# A nanobody against proteasome assembly chaperone 3

A proline, the one amino acid whose side chain loops back onto its own backbone, sits in a helix of proteasome assembly chaperone 3 from Sphaeropleales. This helix, another helix and a strand make up most of the site that a nanobody (VHH) faces here.

Target, possibly one domain of the protein: MSTASSSIPAGFPVAVKSVAVDIDGLATDIIINTYLDAIVLIASQLGTMGTIIQAKQDATFEGKTTFSTSVLVGKRDEPLLTVAARQLVEHANSKGITKPLLCCLAFKEHTLETVKQLLAVVKEQQLL

Starting nanobody: QVQLVESGGGLVQAGGSLRLSCAASGSISGIILTGWYRQAPGKQRELVAAITDGGKPDYADSVKGRFTISRDNAKNTVYLQMNSLKPGDTAVYYCNLQQPKSEENYYYWGQGTQVTVSS

Backbone model:
């Protein structure tokens, strides 16, 4: 049964998953919003959007799946955040997801343990 | 355009040491991060040590105090000194390099080198 607006392309419903966890001893909100053409992942300890990083699958390297990241908002001198975004999109791809991932990451400190714990939560809670 | 060659893996007894090397060649200007990952059988790949272009290292808690990452810019080589090795450190170790080009950061992987720690 079509809706009253069936002649206009309807976006898919936003699928939303969220958890509140402690990462490195700090309360962290993780929110995953799924859209037709992208996934938005927010991980915030600061109540702000933080650094915004696009992570996507590339199709160009000798038949092997590769991934790249782009800092869209924020400083480019935070390479551990780009590592987090890269690992998140790689994990999503291992689950069959080929959409680009927009990662909004706002941690008090950007350390290797922060990256590790974020990845562990996403995997353990099956958020992607 | 970028090739990474790991070396230095092998078999070592618990308590021993190994030094891994990751030599980068090709179009290697502008590297911003080099990292060592490991993957044990049946486990997912994990980042254990990383070093920025400016030489700032960081480590996973499981290896802090035992592993040291360093960079020789003249040789375009990153090292992982692994001391006080435990059987739990047994894994294939991979070097990974992050390089920005234009508006994107690209990642390159080596083929891996096996580290086996016997008790």
């Amino acid at each position: 049964m079509s809706t009253a607006s069936s002649s206009i392309p309807a976006g898919f419903p936003v699928a939303v998953k969220s958890v509140a966890v402690d990462i490195d001893g700090l309360a962290t909100d993780i929110i995953i919003n799924t859209y037709l053409d992208a996934i938005v992942l927010i991980a915030s300890q600061l109540g702000t959007m933080g650094t915004i990083i696009q992570a996507k699958q590339d199709a160009t390297f000798e038949g092997k799946t590769t991934f790249s990241t782009s800092v869209l908002v924020g400083k480019r001198d935070e390479p551990l955040l780009t590592v987090a975004a890269r690992q998140l999109v790689e994990h999503a791809n291992s689950k069959g997801i080929t959409k680009p991932l927009l990662c909004c990451l706002a941690f008090k400190e950007h350390t290797l343990e922060t990256v590790k714990q974020l990845l562990a939560v996403v995997k353990e809670q099956q958020l992607l | 355009q970028v090739q990474l060659v790991e070396s230095g893996g092998g078999l070592v007894q618990a308590g021993g040491s190994l030094r891994l090397s990751c030599a980068a060649s090709g179009s290697i200007s502008g590297i911003i991060l080099t990292g060592w990952y490991r993957q044990a059988p049946g486990k997912q790949r994990e980042l254990v040590a990383a070093i920025t272009d400016g030489g700032k290292p960081d480590y996973a808690d499981s290896v802090k105090g035992r592993f040291t990452i360093s960079r020789d810019n003249a040789k375009n080589t990153v090292y992982l000194q692994m001391n006080s090795l435990k059987p739990g450190d047994t894994a294939v170790y991979y070097c990974n390099l992050q390089q920005p080009k234009s508006e994107e950061n690209y990642y390159y992987w080596g083929q891996g080198t096996q580290v086996t720690v016997s008790s």

Numbering is sequential along each chain and follows no antibody scheme. All structures and binding outcomes here are computed, not measured. Each trial makes substitutions in the best design so far and is compared with it.

## Facing the target's helices

Problem: Is complex formation predicted to be favoured or disfavoured by p.Gln98Trp?

Solution: Disfavoured. The binder's Gln98, in CDR3, hydrogen-bonds to the target's Thr82. With tryptophan, no reliable binding pose emerges, perhaps because the bulky ring fits this polar contact poorly.

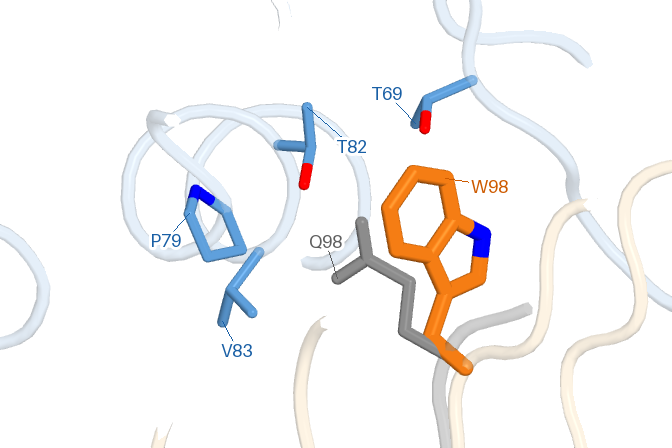
p.Gln98Trp, overlaid on the earlier pose near Thr69, Pro79, Thr82 and Val83, with the old side chain gray, the new one orange and target residues blue. Here and below, any dashes link polar atoms that lie close in one sampled model; the text goes by what most predictions agree on, which may be fewer bonds.

Problem: The p.Ala50Ser variant is predicted to bind better. Agree or disagree?

Solution: Disagree; it is predicted to bind worse. Ala50 in CDR2 only grazes the target's Leu112, and serine leaves the pose uncertain. A hydroxyl may be unwelcome beside that nonpolar side chain.

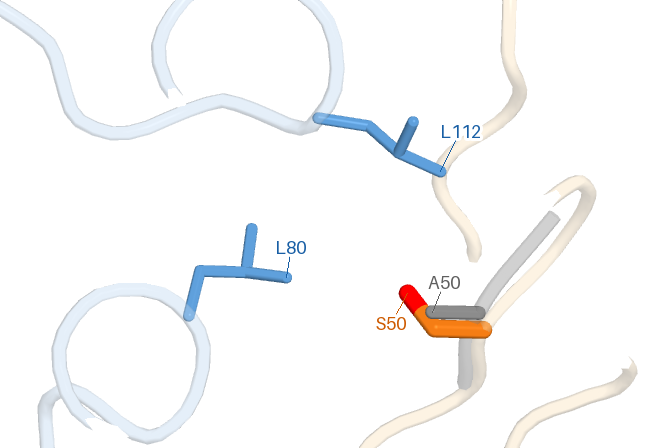
p.Ala50Ser near the target's Leu80 and Leu112.

Problem: What is p.Asp58Met likely to do to binding?

Solution: Diminish it, the prediction says. The binder's Asp58, in CDR2, rests against the target's Leu112 and hydrogen-bonds to its backbone. Methionine cannot stand in for the carboxylate, which may explain why no dependable pose appears.

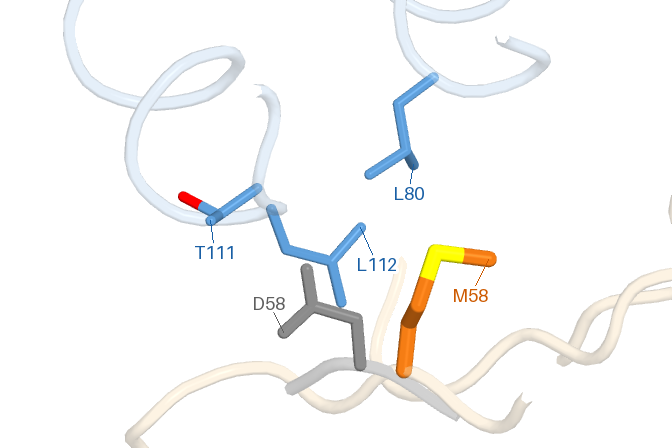
p.Asp58Met near the target's Leu80, Thr111 and Leu112.

## CDR3 along the strand and helix

Problem: Assess whether p.Tyr106His damages predicted binding.

Solution: It doesn't; predicted binding improves, and the substitution is kept. Neither residue at this CDR3 position touches the target steadily, so contacts leave the gain unexplained.

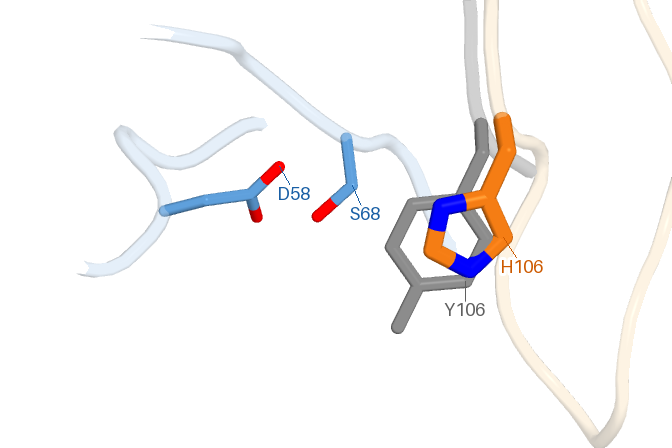
p.Tyr106His near the target's Asp58 and Ser68.

Problem: With p.Ile32Leu + p.Lys101Arg + p.Glu103Gly + p.Glu104Thr, would the binder be expected to hold on more firmly?

Solution: Yes, more firmly in the model, and all four carry forward. In CDR3, position 104 trades a salt bridge with the target's Lys56 for a hydrogen bond to the target's Ser70. Gly103 merely brushes Ser70, losing the backbone bond Glu103 made there, and position 101 still lacks a steady contact.

In CDR1, Leu32 touches the target's Pro79 more lightly than isoleucine did, while Leu33 gains contact with the target's Leu80. The binder's Asn105 loses a hydrogen bond to the target's Thr69. No single substitution can take the credit.

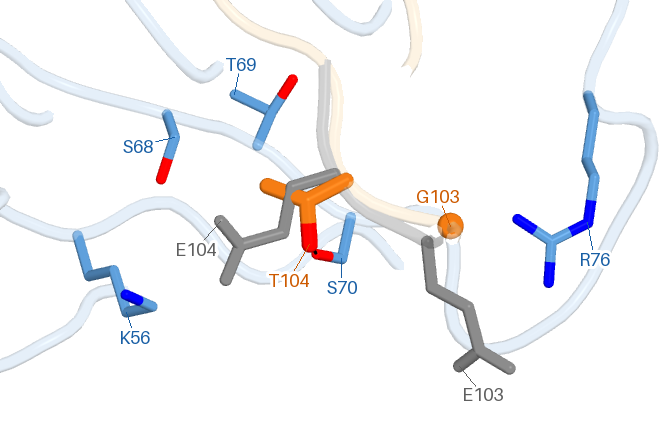
p.Glu103Gly + p.Glu104Thr near the target's Lys56, Ser68, Thr69, Ser70 and Arg76.

Problem: Is complex formation predicted to be favoured or disfavoured by p.Gln98Glu?

Solution: Strongly favoured, and it is kept. Glutamate preserves the hydrogen bond to the target's Thr82. In the binder's framework, Tyr37 now hydrogen-bonds to the target's Arg86, while Glu46 forms a salt bridge with the target's Lys116 and Ala60 lies against it. A charged acceptor of glutamine's size may seat the whole binder better.

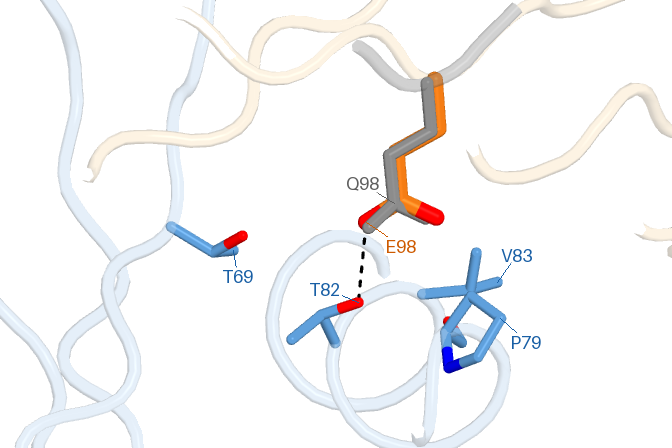
p.Gln98Glu near the target's Thr69, Pro79, Thr82 and Val83.

## CDR1, CDR2 and the proline

Problem: The p.Gly54Lys variant is predicted to bind better. Agree or disagree?

Solution: Agree; predicted binding improves, and lysine stays. Neither residue at this CDR2 position makes a steady contact, so the effect seems indirect. The binder's Leu33 reaches the target's Val83, Leu47 gains a backbone hydrogen bond to the target's Lys116, and Asn105 recovers its bond to the target's Thr69.

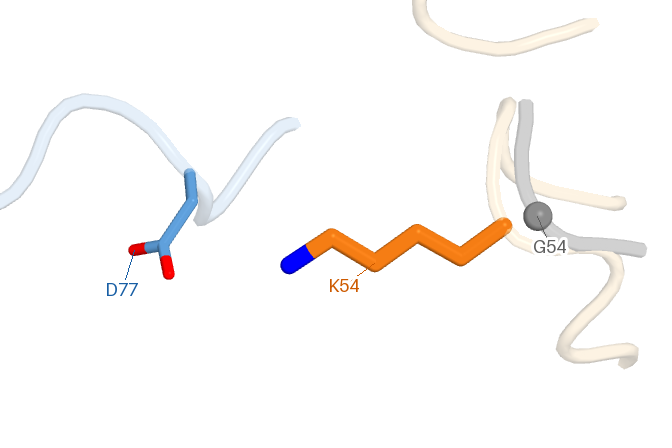
p.Gly54Lys near the target's Asp77.

Problem: What is p.Ser29Phe likely to do to binding?

Solution: Diminish it sharply, according to the model. This CDR1 position has no steady contact before or after, yet the binder's Gln44 stops packing against the target's Lys123, and Leu47 loses its bond to the target's Lys116. The contacts do not show why.

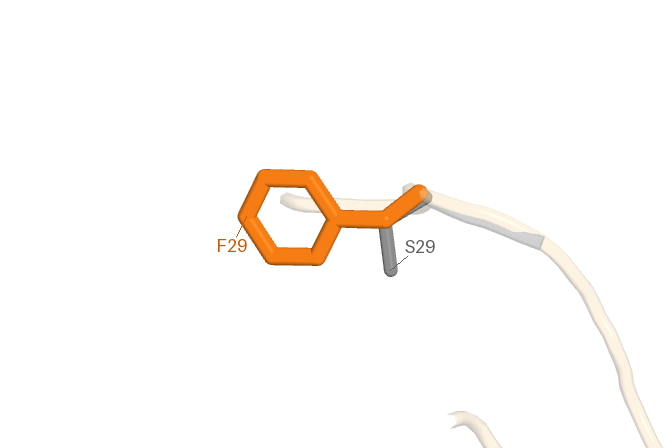
p.Ser29Phe, with no target residue close enough to draw.

Problem: Assess whether p.Leu33Ser damages predicted binding.

Solution: It does; predicted binding suffers badly. Leu33 in CDR1 covers the target's Pro79, Leu80 and Val83, and with serine no convincing pose remains. Serine is probably too small and polar for this hydrophobic patch.

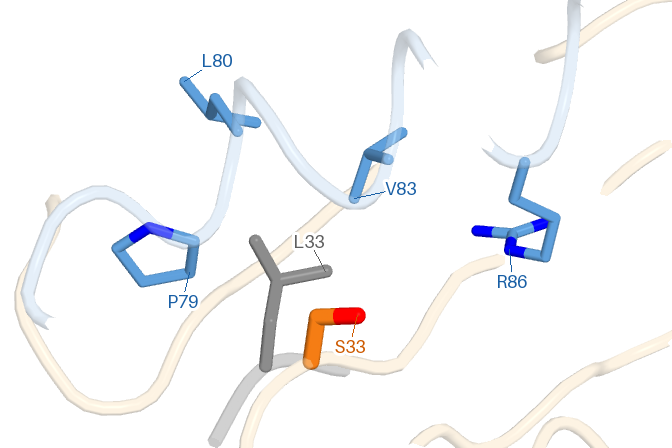
p.Leu33Ser near the target's Pro79, Leu80, Val83 and Arg86.

Problem: With p.Leu33Met + p.Thr52Phe + p.Glu98Leu + p.Gly103Tyr, would the binder be expected to hold on more firmly?

Solution: No, far less firmly in the model. Met33 keeps the target's Pro79 and Val83 but loses Leu80. Phe52 in CDR2 presses against Pro79 and Leu80, where threonine only grazed the proline, and Tyr103 just skims the target's strand. Leu98 replaces the hydrogen bond to the target's Thr82 with packing.

The binder's Asn105 and Tyr107 gain helix contacts, but Tyr37 loses the target's Arg86, and Leu47 and Ala60 lose the target's Lys116. Added packing seems not to compensate, though the blame cannot be placed on one substitution.

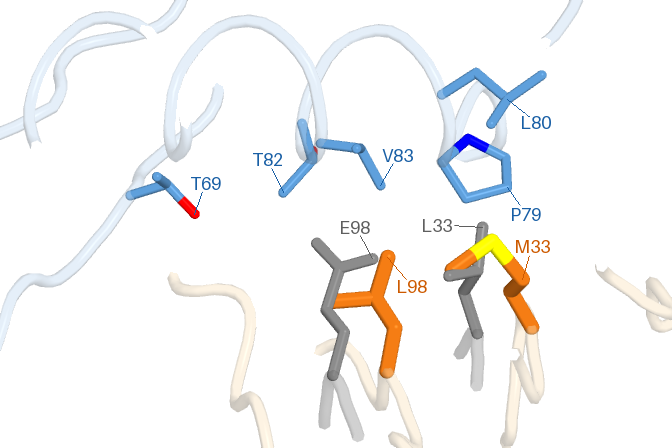
p.Leu33Met + p.Glu98Leu near the target's Thr69, Pro79, Leu80, Thr82 and Val83.

Problem: Is complex formation predicted to be favoured or disfavoured by p.Leu33Arg + p.Thr52Phe + p.Thr104Ile + p.Tyr107Thr?

Solution: Strongly disfavoured, with no trustworthy pose. Arg33 brings charge to the hydrophobic patch, and Phe52 adds bulk beside it. Ile104 lacks a hydroxyl for the target's Ser70, and Thr107 lacks the ring that reached from the target's Thr69 to Arg86. Any of these could contribute.

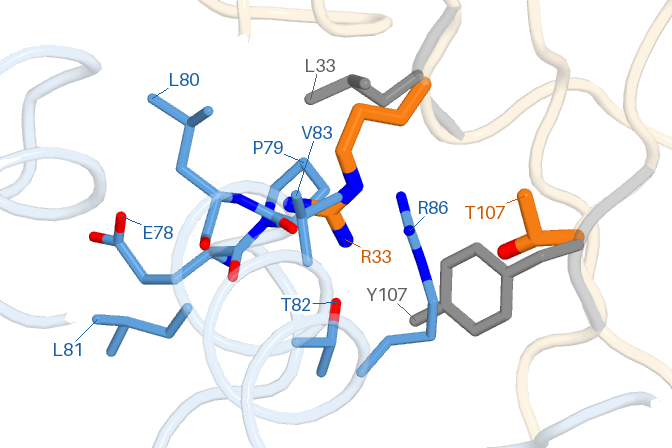
p.Leu33Arg + p.Tyr107Thr, overlaid on the earlier pose beside target residues Glu78 to Val83 and Arg86.

Problem: The p.Ile28Thr variant is predicted to bind better. Agree or disagree?

Solution: Disagree; the prediction is about equal, so isoleucine stays. Neither residue at this CDR1 position contacts the target steadily. The binder's Glu98 picks up the target's Pro79, while Leu33 lets go of the target's Val83.

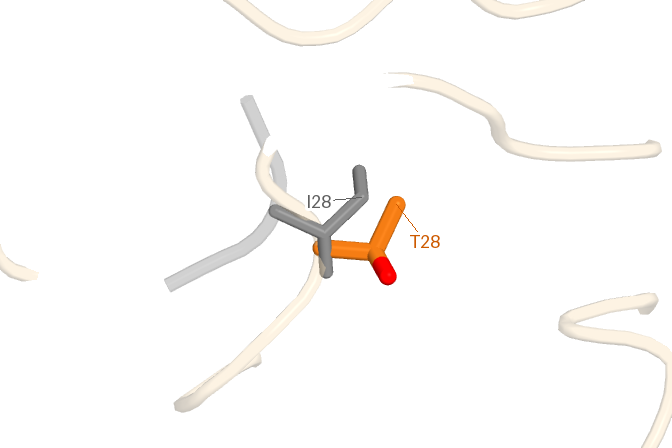
p.Ile28Thr, with no target residue close enough to draw.

## The CDR3 and CDR1 loops

Problem: What is p.Asn105Gly likely to do to binding?

Solution: Diminish it greatly, the model suggests. Asn105 in CDR3 hydrogen-bonds to the target's Thr69, including backbone to backbone, whereas glycine only brushes the strand. The binder's Glu98 also loses its bond to the target's Thr82, and Leu47 and Ala60 release the target's Lys116. Glycine's flexibility may loosen a loop that steadies the interface.

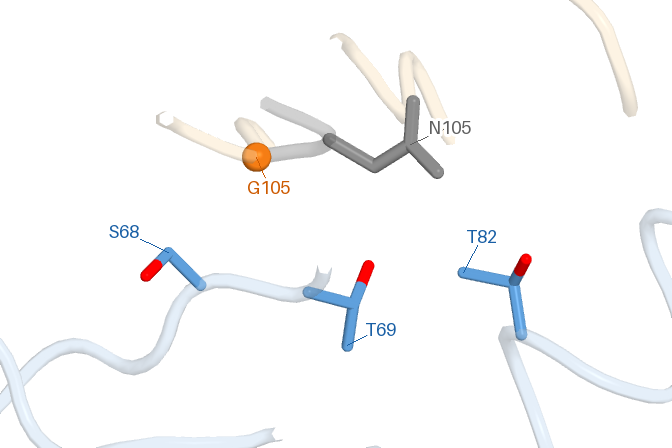
p.Asn105Gly near the target's Ser68, Thr69 and Thr82.

Problem: Assess whether p.Gly30Asn damages predicted binding.

Solution: It doesn't; predicted binding is about the same, and glycine remains. Neither residue at this CDR1 position has a steady target contact.

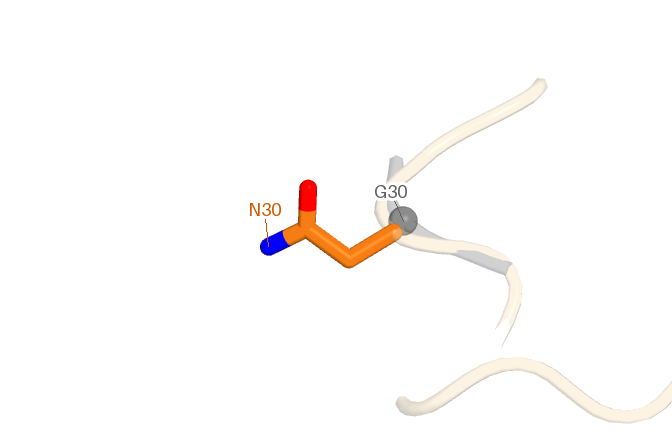
p.Gly30Asn, with no target residue close enough to draw.

Problem: With p.Tyr107Arg, would the binder be expected to hold on more firmly?

Solution: No, far less firmly in the model. Tyr107 in CDR3 lies against the target's Ser68, Thr69 and Arg86, and hydrogen-bonds to Thr69 and the backbone of Thr82. Arginine yields no settled pose, plausibly because it lacks the ring and brings positive charge near Arg86.

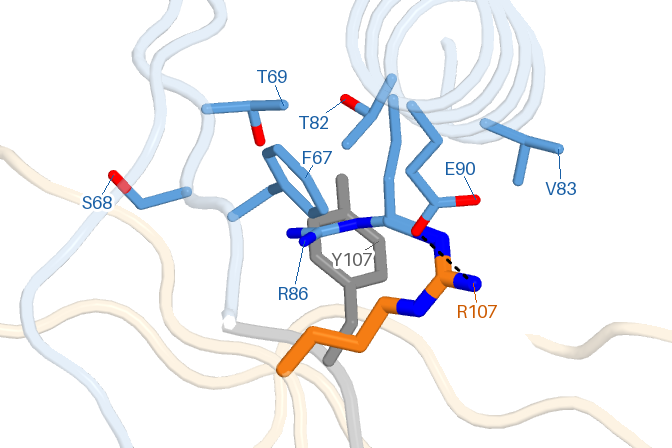
p.Tyr107Arg near the target's Phe67, Ser68, Thr69, Thr82, Val83, Arg86 and Glu90.

## The whole interface

The best design carries p.Ile32Leu + p.Gly54Lys + p.Gln98Glu + p.Lys101Arg + p.Glu103Gly + p.Glu104Thr + p.Tyr106His. It is predicted to bind far better than the starting nanobody, with a confidently modelled interface.

Its sequence: QVQLVESGGGLVQAGGSLRLSCAASGSISGILLTGWYRQAPGKQRELVAAITDKGKPDYADSVKGRFTISRDNAKNTVYLQMNSLKPGDTAVYYCNLEQPRSGTNHYYWGQGTQVTVSS

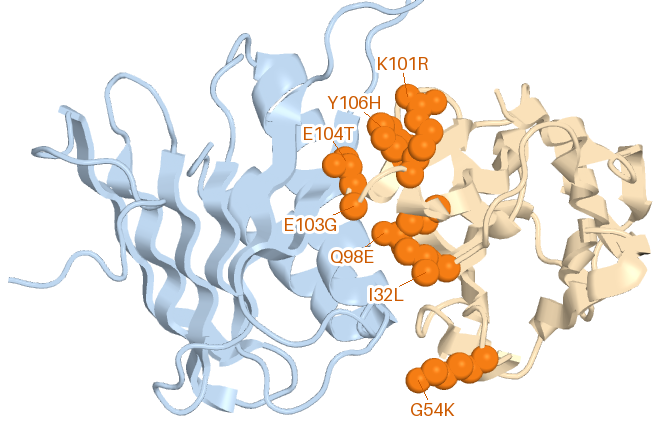
The final complex, with the target pale blue, the binder pale orange and side chains that differ from the start as orange spheres.

The predictions favour a hydrophobic leucine at binder position 33, over the target's Pro79, Leu80 and Val83, and glutamate at 98, accepting a hydrogen bond from the target's Thr82. Along the target's strand they favour Asn105 paired with Thr69, and aromatic Tyr107 bridging to the helix. The binder's Thr104 supplies a hydroxyl for the target's Ser70, though it is never tested alone.

At the target's Leu112, the predictions favour the binder's small, nonpolar Ala50 and hydrogen-bonding Asp58. The framework also takes part, with Tyr37 at the target's Arg86, and Glu46, Leu47 and Ala60 at its Lys116.

The predictions argue against serine at binder positions 33 or 50, tryptophan at 98, methionine at 58, glycine at 105 and arginine at 107. They also warn against treating positions without contacts as free: His106 and Lys54 improve predicted binding, while Phe29 sharply weakens it.